Substitutions in a nanobody directed at a bacterial acyl carrier protein

A helical valine, ringed by aliphatic side chains from the binder, marked the site on the target, a bacterial acyl carrier protein. The binder was a 125-residue nanobody, numbered here sequentially along its chain. All structures and binding outcomes were computed predictions, and none was measured.

Target sequence: MDDTELRSIVIATLKEIAPEIEEAGLRPERPLRQQVDLDSMDWLNFLVGLAGRLAVEIPEADYRKLATVNDLVAYLRDARRRAG

Starting nanobody sequence: EVQLLESGGGEVQPGGSLRLSCAASGFTSRIVLSSWYRQAPGKQREWVSTIQSDGSIFYAESVKGRFTISRDNAKNTLYLQMSSLRAEDTAVYYCAKLVRAYGNGSDLFSLIFYWGQGTLVTVKP

Backbone model:
């Protein structure tokens, strides 16, 4: 699964939580929660959705690595490689 | 200890049906979703369907309209009803549950998967 496909899954999962989001309006290098109004439950549901779709675990220690769309794509790429 | 045990796999003709079950025991953390995955020989593991703790249900496009995920919370059992089976559905099917596990004295949590051992579904050519 390449980065383009991973990015599409990240955006699709985000849209399940916030359907009004348009990918063109997101800055992938900037913190996602500064661009989209996600409360703590929304953020959890987003991460749960990603983890379920991609069969990846997210240890507590890794949350600081998940600020931007670019961060998410890179993290998920590496996590999927570890999962096989 | 946590256990997930799949059952219900077997051989079936094209167009046939099977119902998979996944009995769960030993969970002490909150389960946030339950899913089915499958892995055909020589291929990567593929997501099939998810039911989230709030009841939301999702399917992979390849199985929409043919597969139904459900659960019986009283029996701690997850189901996958498969119908209109095709040769490409042949795979080992895995039950998995994602939990929210809190660290020692922390408000932070890990998202951790538990996996069953799998049950083989073979759709004869």
């Amino acid at each position: 699964m390449d980065d383009t496909e991973l990015r599409s899954i990240v955006i699709a999962t985000l849209k399940e939580i916030a359907p009004e989001i348009e990918e063109a309006g997101l800055r992938p290098e900037r913190p996602l929660r500064q661009q989209v109004d996600l409360d703590s439950m929304d953020w959890l549901n987003f991460l749960v959705g990603l983890a379920g779709r991609l069969a990846v675990e997210i240890p507590e220690a890794d949350y600081r690595k998940l600020a931007t769309v670019n961060d998410l794509v890179a993290y998920l790429r590496d996590a999927r490689r570890r999962a096989g | 200890e946590v256990q997930l045990l799949e059952s219900g796999g077997g051989e079936v003709q094209p167009g046939g049906s099977l119902r998979l079950s996944c009995a769960a025991s030993g969970f002490t953390s909150r389960i946030v979703l339950s899913s089915w995955y499958r892995q055909a020989p020589g291929k990567q593991r593929e997501w099939v369907s998810t039911i989230q703790s709030d009841g939301s249900i999702f399917y992979a496009e390849s199985v929409k309209g043919r597969f139904t995920i459900s659960r019986d919370n009283a029996k701690n059992t997850l189901y996958l009803q498969m119908s209109s089976l095709r040769a490409e559905d042949t795979a080992v099917y895995y039950c998995a549950k994602l939990v929210r596990a809190y660290g020692n004295g922390s408000d932070l949590f890990s998202l951790i998967f538990y996996w069953g051992q799998g049950t083989l579904v073979t759709v004869k050519p």

In the starting complex, that valine, target Val48, met binder Val32 and Leu33 from CDR1 and Leu98 and Leu111 from CDR3. CDR3 also ran along the target loop from Ala55 to Pro59. Each step made one substitution in the parent sequence, the best design up to that point, and was judged against it.

Step 1 changed CDR3 leucine 98 to tyrosine and was predicted to be strongly affinity-reducing. The leucine had rested against target Val48 and Ala51, whereas the variant could not be placed reliably on the target. A phenol ring was probably a poor match for this small aliphatic patch.

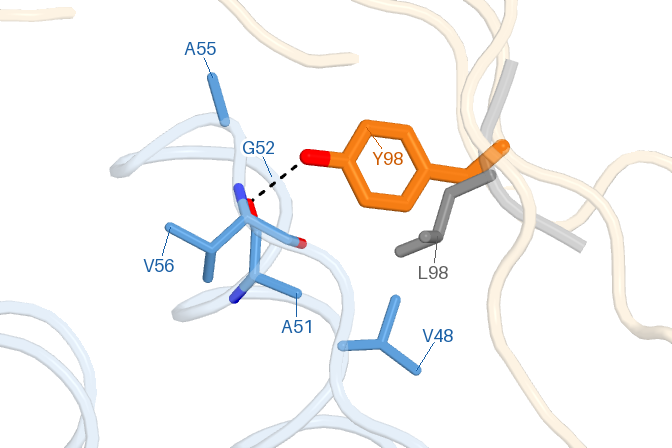
Leucine 98 (gray) to tyrosine (orange), with target residues including Val48, Ala51 and Gly52 in blue. Throughout, dashed lines are the polar contacts of just the one model drawn; the text counts only contacts that most of the models share.

In step 2, the serine 110 to arginine variant was modelled to bind far more weakly. This CDR3 serine had touched target Pro59 and hydrogen-bonded to the backbone of target Glu60. No dependable complex emerged with arginine, which may have been too long for a position so near the target main chain.

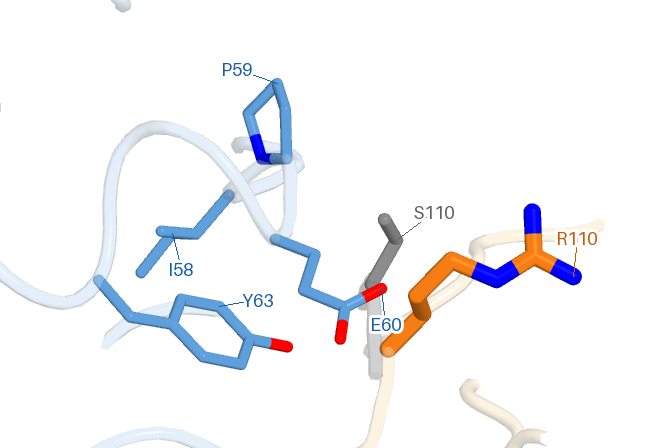
Serine 110 to arginine, beside target Ile58, Pro59, Glu60 and Tyr63.

The predicted affinity conferred by aspartate 54 to serine, in step 3, exceeded that of the parent sequence. The substitution removed a negative charge from CDR2, but neither residue kept a consistent contact with the target, so the contacts did not explain the gain. Ser54 was carried forward.

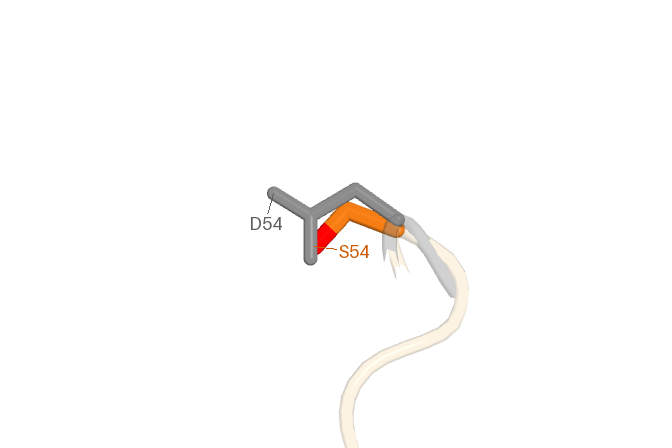
Aspartate 54 to serine, with no target residue near enough to be drawn.

For valine 32 to glutamate, in step 4, the binding prediction was a gain. Both side chains lay against target Val48, leaving the cause unclear. Glutamate may have kept that contact through its methylene groups while turning its charge toward solvent. Glu32 joined Ser54 in the parent sequence.

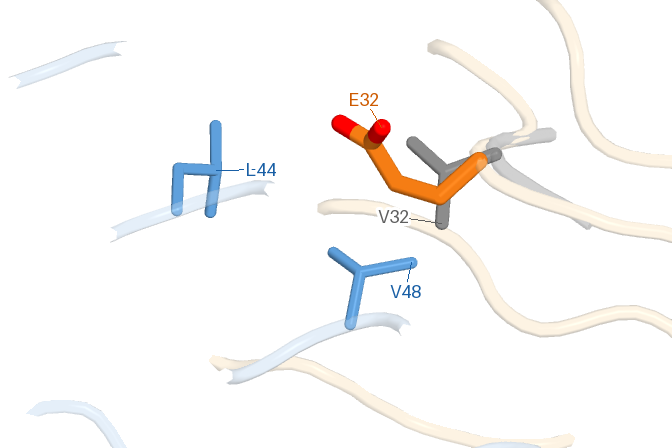
Valine 32 to glutamate, near target Leu44 and Val48.

Step 5, serine 110 to threonine, was predicted to reduce affinity sharply. Threonine still met target Pro59 but, despite its hydroxyl, lost the hydrogen bond to the Glu60 backbone. Binder Phe109 gained contact and hydrogen bonds with target Glu60 but left Leu44, and binder Glu32 and Leu98 both parted from target Val48. One added methyl group apparently shifted the wider interface.

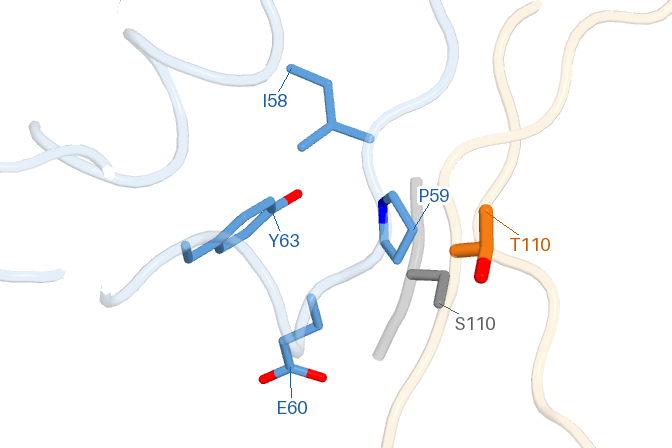
Serine 110 to threonine, with target Ile58, Pro59, Glu60 and Tyr63.

The leucine 111 to arginine variant of step 6 was expected to bind much more weakly. Leu111 had bridged target Val48 and Ile58 and shared a main-chain hydrogen bond with the latter. The variant had no credible binding geometry, plausibly because a long, charged side chain could not fit between these nonpolar residues as leucine had.

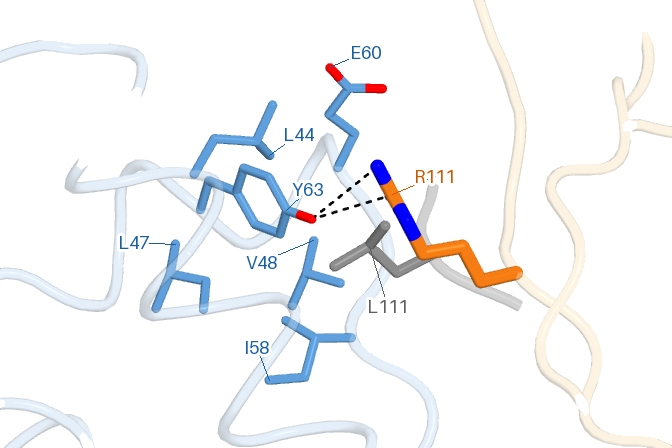
Leucine 111 to arginine, among target residues including Leu47, Val48 and Ile58.

In step 7, the computed affinity with phenylalanine 109 changed to valine trailed that of the parent sequence. This CDR3 residue kept its backbone hydrogen bond to target Tyr63 but lost contact with target Leu44. Valine was presumably too short to cover the hydrophobic surface that the ring had reached.

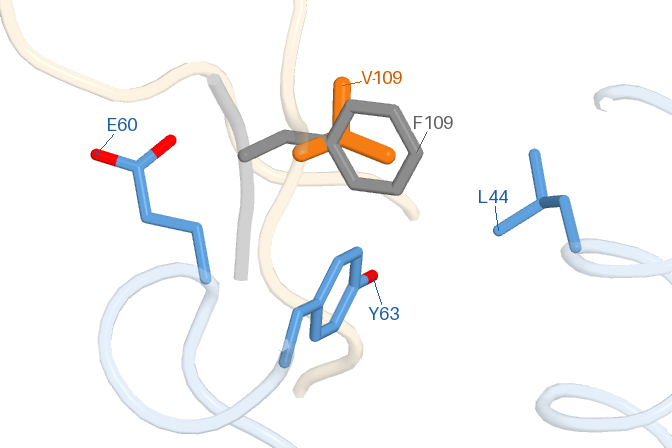
Phenylalanine 109 to valine, near target Leu44, Glu60 and Tyr63.

The prediction for step 8, serine 110 to tyrosine, was a large loss. Contact with target Pro59 survived, but the hydrogen bond to Glu60 did not. Although binder Phe109 newly engaged target Glu60, binder Glu32 and Leu98 lost target Val48, and Leu111 lost its main-chain bond to target Ile58. As with threonine, extra bulk seemed to displace neighbouring residues.

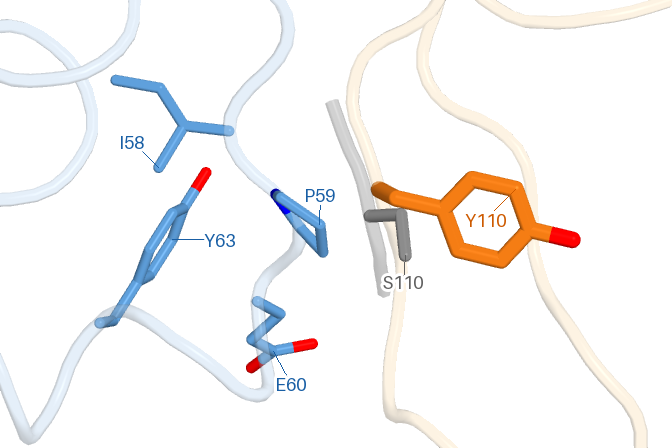
Serine 110 to tyrosine, alongside target Ile58, Pro59, Glu60 and Tyr63.

Step 9 changed isoleucine 112 to lysine, and the prediction classed it as strongly affinity-reducing. In the parent sequence this CDR3 isoleucine leaned on target Glu57, which lysine only grazed. The opposite charges formed no salt bridge, suggesting that close contact from a branched, nonpolar side chain was worth more here than a complementary charge.

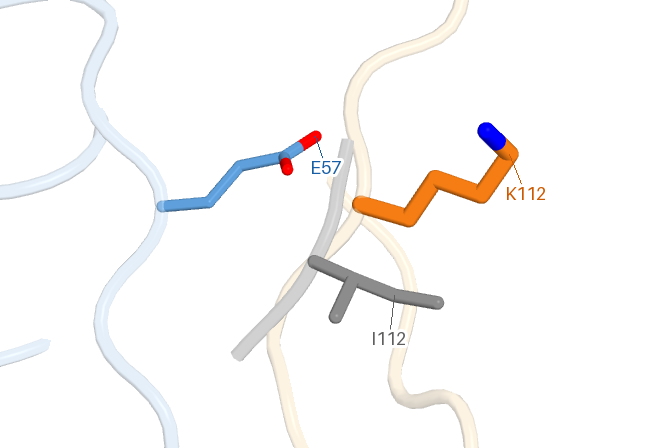
Isoleucine 112 to lysine, next to target Glu57.

With leucine 33 changed to phenylalanine in step 10, the nanobody was modelled to bind far less tightly. Both residues contacted target Val48 and Gly52, while binder Phe113 gained target Gly52 and lost its close contact with Glu57. Glycine leaves a helix surface open to close approach, and the larger ring may have altered how the binder sat there.

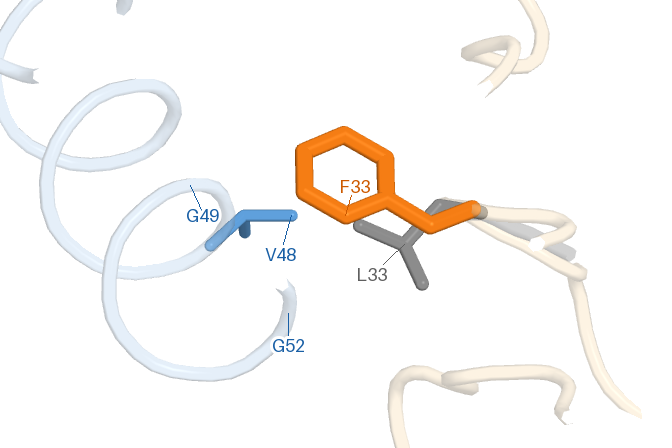
Leucine 33 to phenylalanine, facing target Val48, Gly49 and Gly52.

The affinity predicted for leucine 33 to methionine, in step 11, fell far below that of the parent sequence. Methionine retained target Val48 and Gly52, and binder Leu111 even gained target Ala51, so the contacts did not account for the drop. Together with phenylalanine, the result suggested a need for leucine's shape beyond hydrophobicity alone.

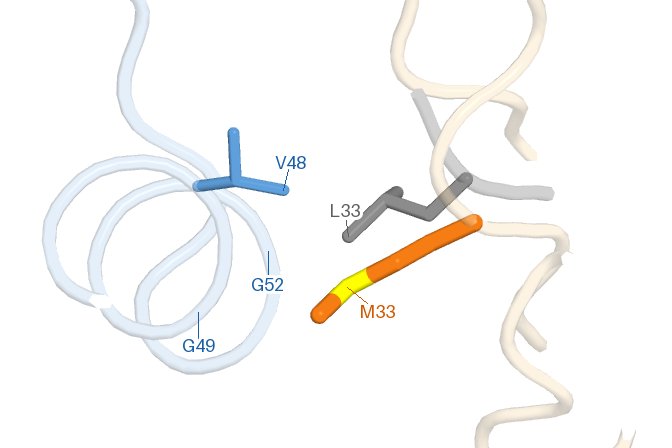
Leucine 33 to methionine, with target Val48, Gly49 and Gly52.

For leucine 111 to threonine, in step 12, the computed outcome was a large loss of binding. No trustworthy complex was obtained. Being shorter and more polar, threonine probably could not fill the space that leucine had occupied between target Val48 and Ile58.

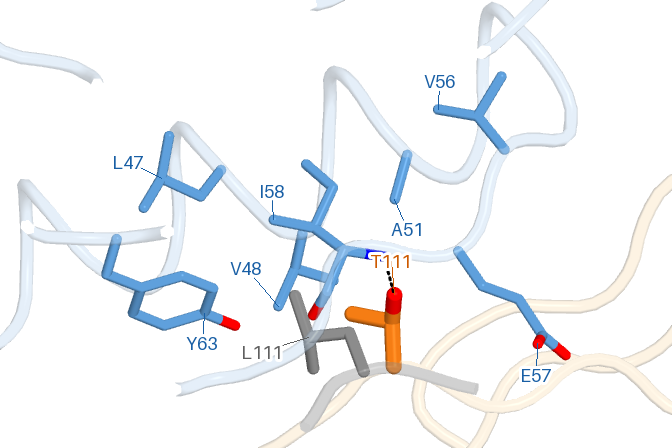
Leucine 111 to threonine, among target residues including Val48, Ala51 and Ile58.

Step 13, leucine 111 to tyrosine, was predicted to lower affinity severely. The placement of the nanobody was again uncertain. With arginine, threonine and tyrosine all disfavored, the surface formed by target Val48 and Ile58 appeared to suit a wholly nonpolar side chain of intermediate size.

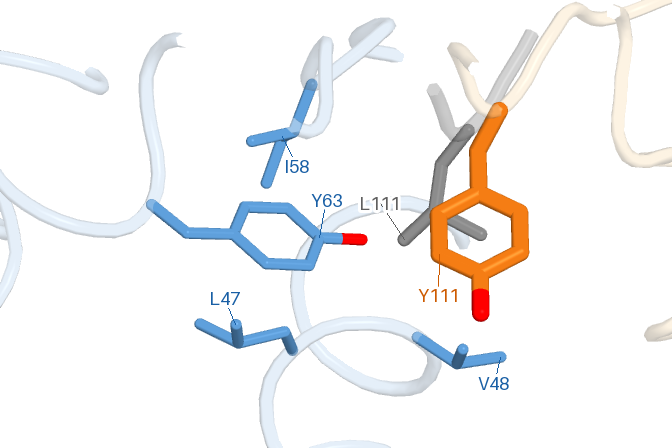
Leucine 111 to tyrosine, beside target Leu47, Val48, Ile58 and Tyr63.

In step 14, the arginine 100 to threonine variant was expected to bind the target far more weakly. In the parent sequence this CDR3 arginine only brushed target Leu44, and threonine did the same. Direct contacts therefore offered no explanation.

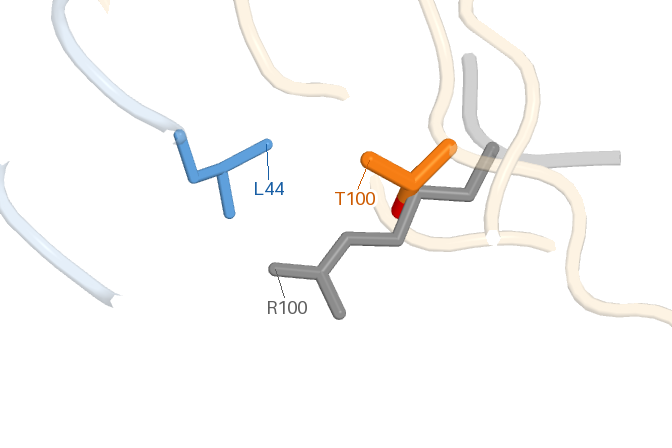
Arginine 100 to threonine, near target Leu44.

The modelled affinity for phenylalanine 109 to leucine, in step 15, trailed that of the parent sequence by a wide margin. Like valine, leucine kept the backbone hydrogen bond to target Tyr63 and lost target Leu44, which pointed to a role for the aromatic ring. The contacts did not show why leucine fared worse than the smaller valine.

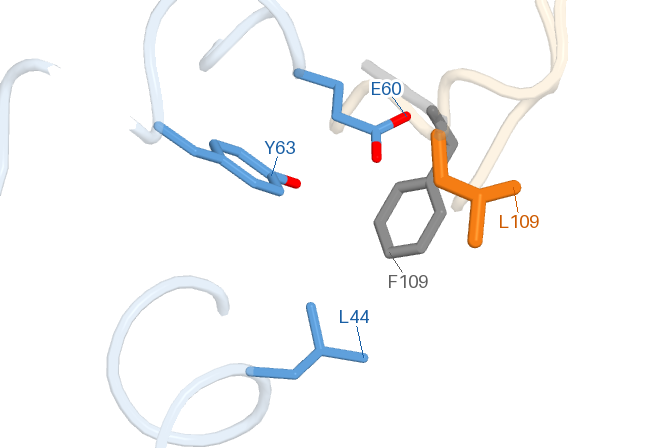
Phenylalanine 109 to leucine, with target Leu44, Glu60 and Tyr63.

The binding prediction for leucine 98 to valine, in step 16, was a heavy loss. Leucine had spanned target Val48 and Ala51, but the variant gave no reliable arrangement to compare. Since both a larger and a smaller residue had fared badly, this position seemed to depend on a close match in size.

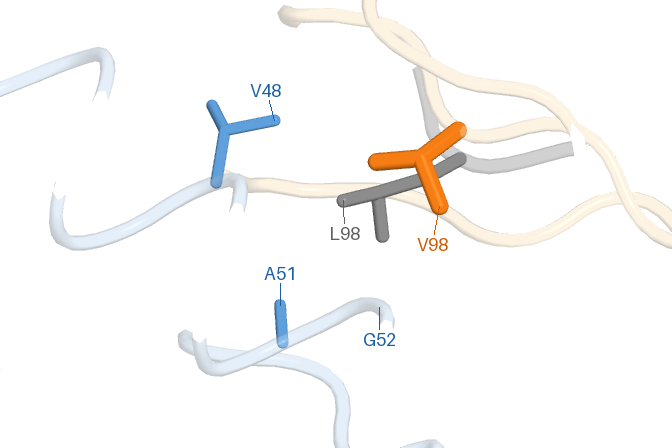
Leucine 98 to valine, facing target Val48, Ala51 and Gly52.

Step 17 changed arginine 100 to valine and was computed to be strongly affinity-reducing. Although arginine had made only marginal contact with target Leu44, the variant could not be positioned with any certainty. Valine and threonine are both uncharged and β-branched, so either property might have disturbed the conformation of CDR3.

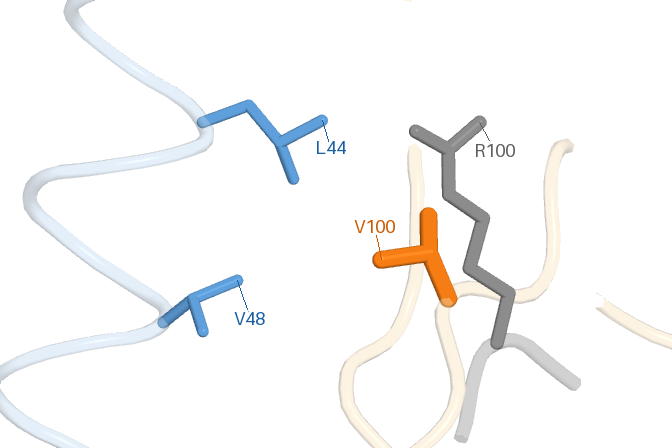
Arginine 100 to valine, near target Leu44 and Val48.

In step 18, the phenylalanine 58 to leucine variant was predicted to bind more strongly. This CDR2 position contacted target Glu16 before and after, so the reason was not evident. A smaller aliphatic side chain may have sat more easily beside the glutamate. Leu58 was retained.

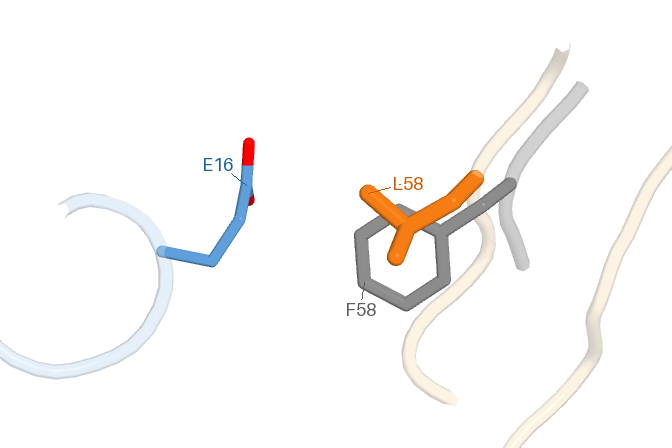
Phenylalanine 58 to leucine, next to target Glu16.

The best design overall combined valine 32 to glutamate, aspartate 54 to serine and phenylalanine 58 to leucine. It ranked far above the starting nanobody in predicted binding, and its interface was modelled with confidence.

Final nanobody sequence: EVQLLESGGGEVQPGGSLRLSCAASGFTSRIELSSWYRQAPGKQREWVSTIQSSGSILYAESVKGRFTISRDNAKNTLYLQMSSLRAEDTAVYYCAKLVRAYGNGSDLFSLIFYWGQGTLVTVKP

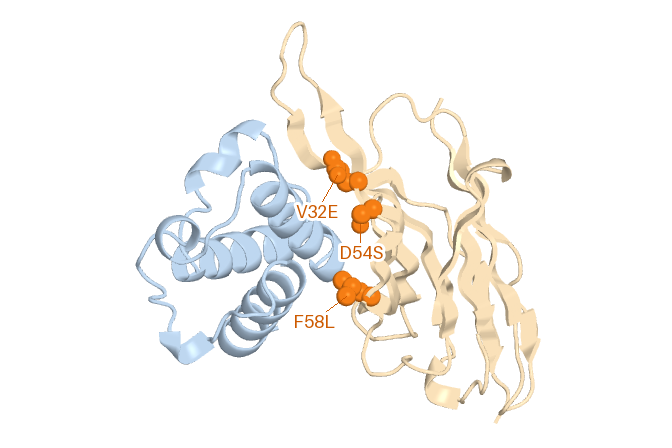
The whole final complex, with the target in pale blue, the binder in pale orange and the side chains that differ from the start as orange spheres.

Taken together, the predictions favored a binder that covered the target helix around Val48 with closely fitted nonpolar side chains and hydrogen-bonded to the target backbone at Ile58 and Glu60. Leucine was preferred at binder positions 33, 98 and 111, an aromatic ring at 109 to reach target Leu44, a small serine at 110, and isoleucine at 112 against target Glu57. Arginine was preferred at 100 despite little direct contact. Binder Tyr37, Trp47, Leu108, Phe113 and Trp115 also lined the interface but were not varied.

Predicted gains came from outside CDR3, with glutamate at 32, serine at 54 and leucine at 58. The changes to avoid, according to the predictions, were reshaping the central leucines or making them polar, enlarging Ser110, removing the ring of Phe109, placing lysine at 112, and putting a short β-branched residue at 100.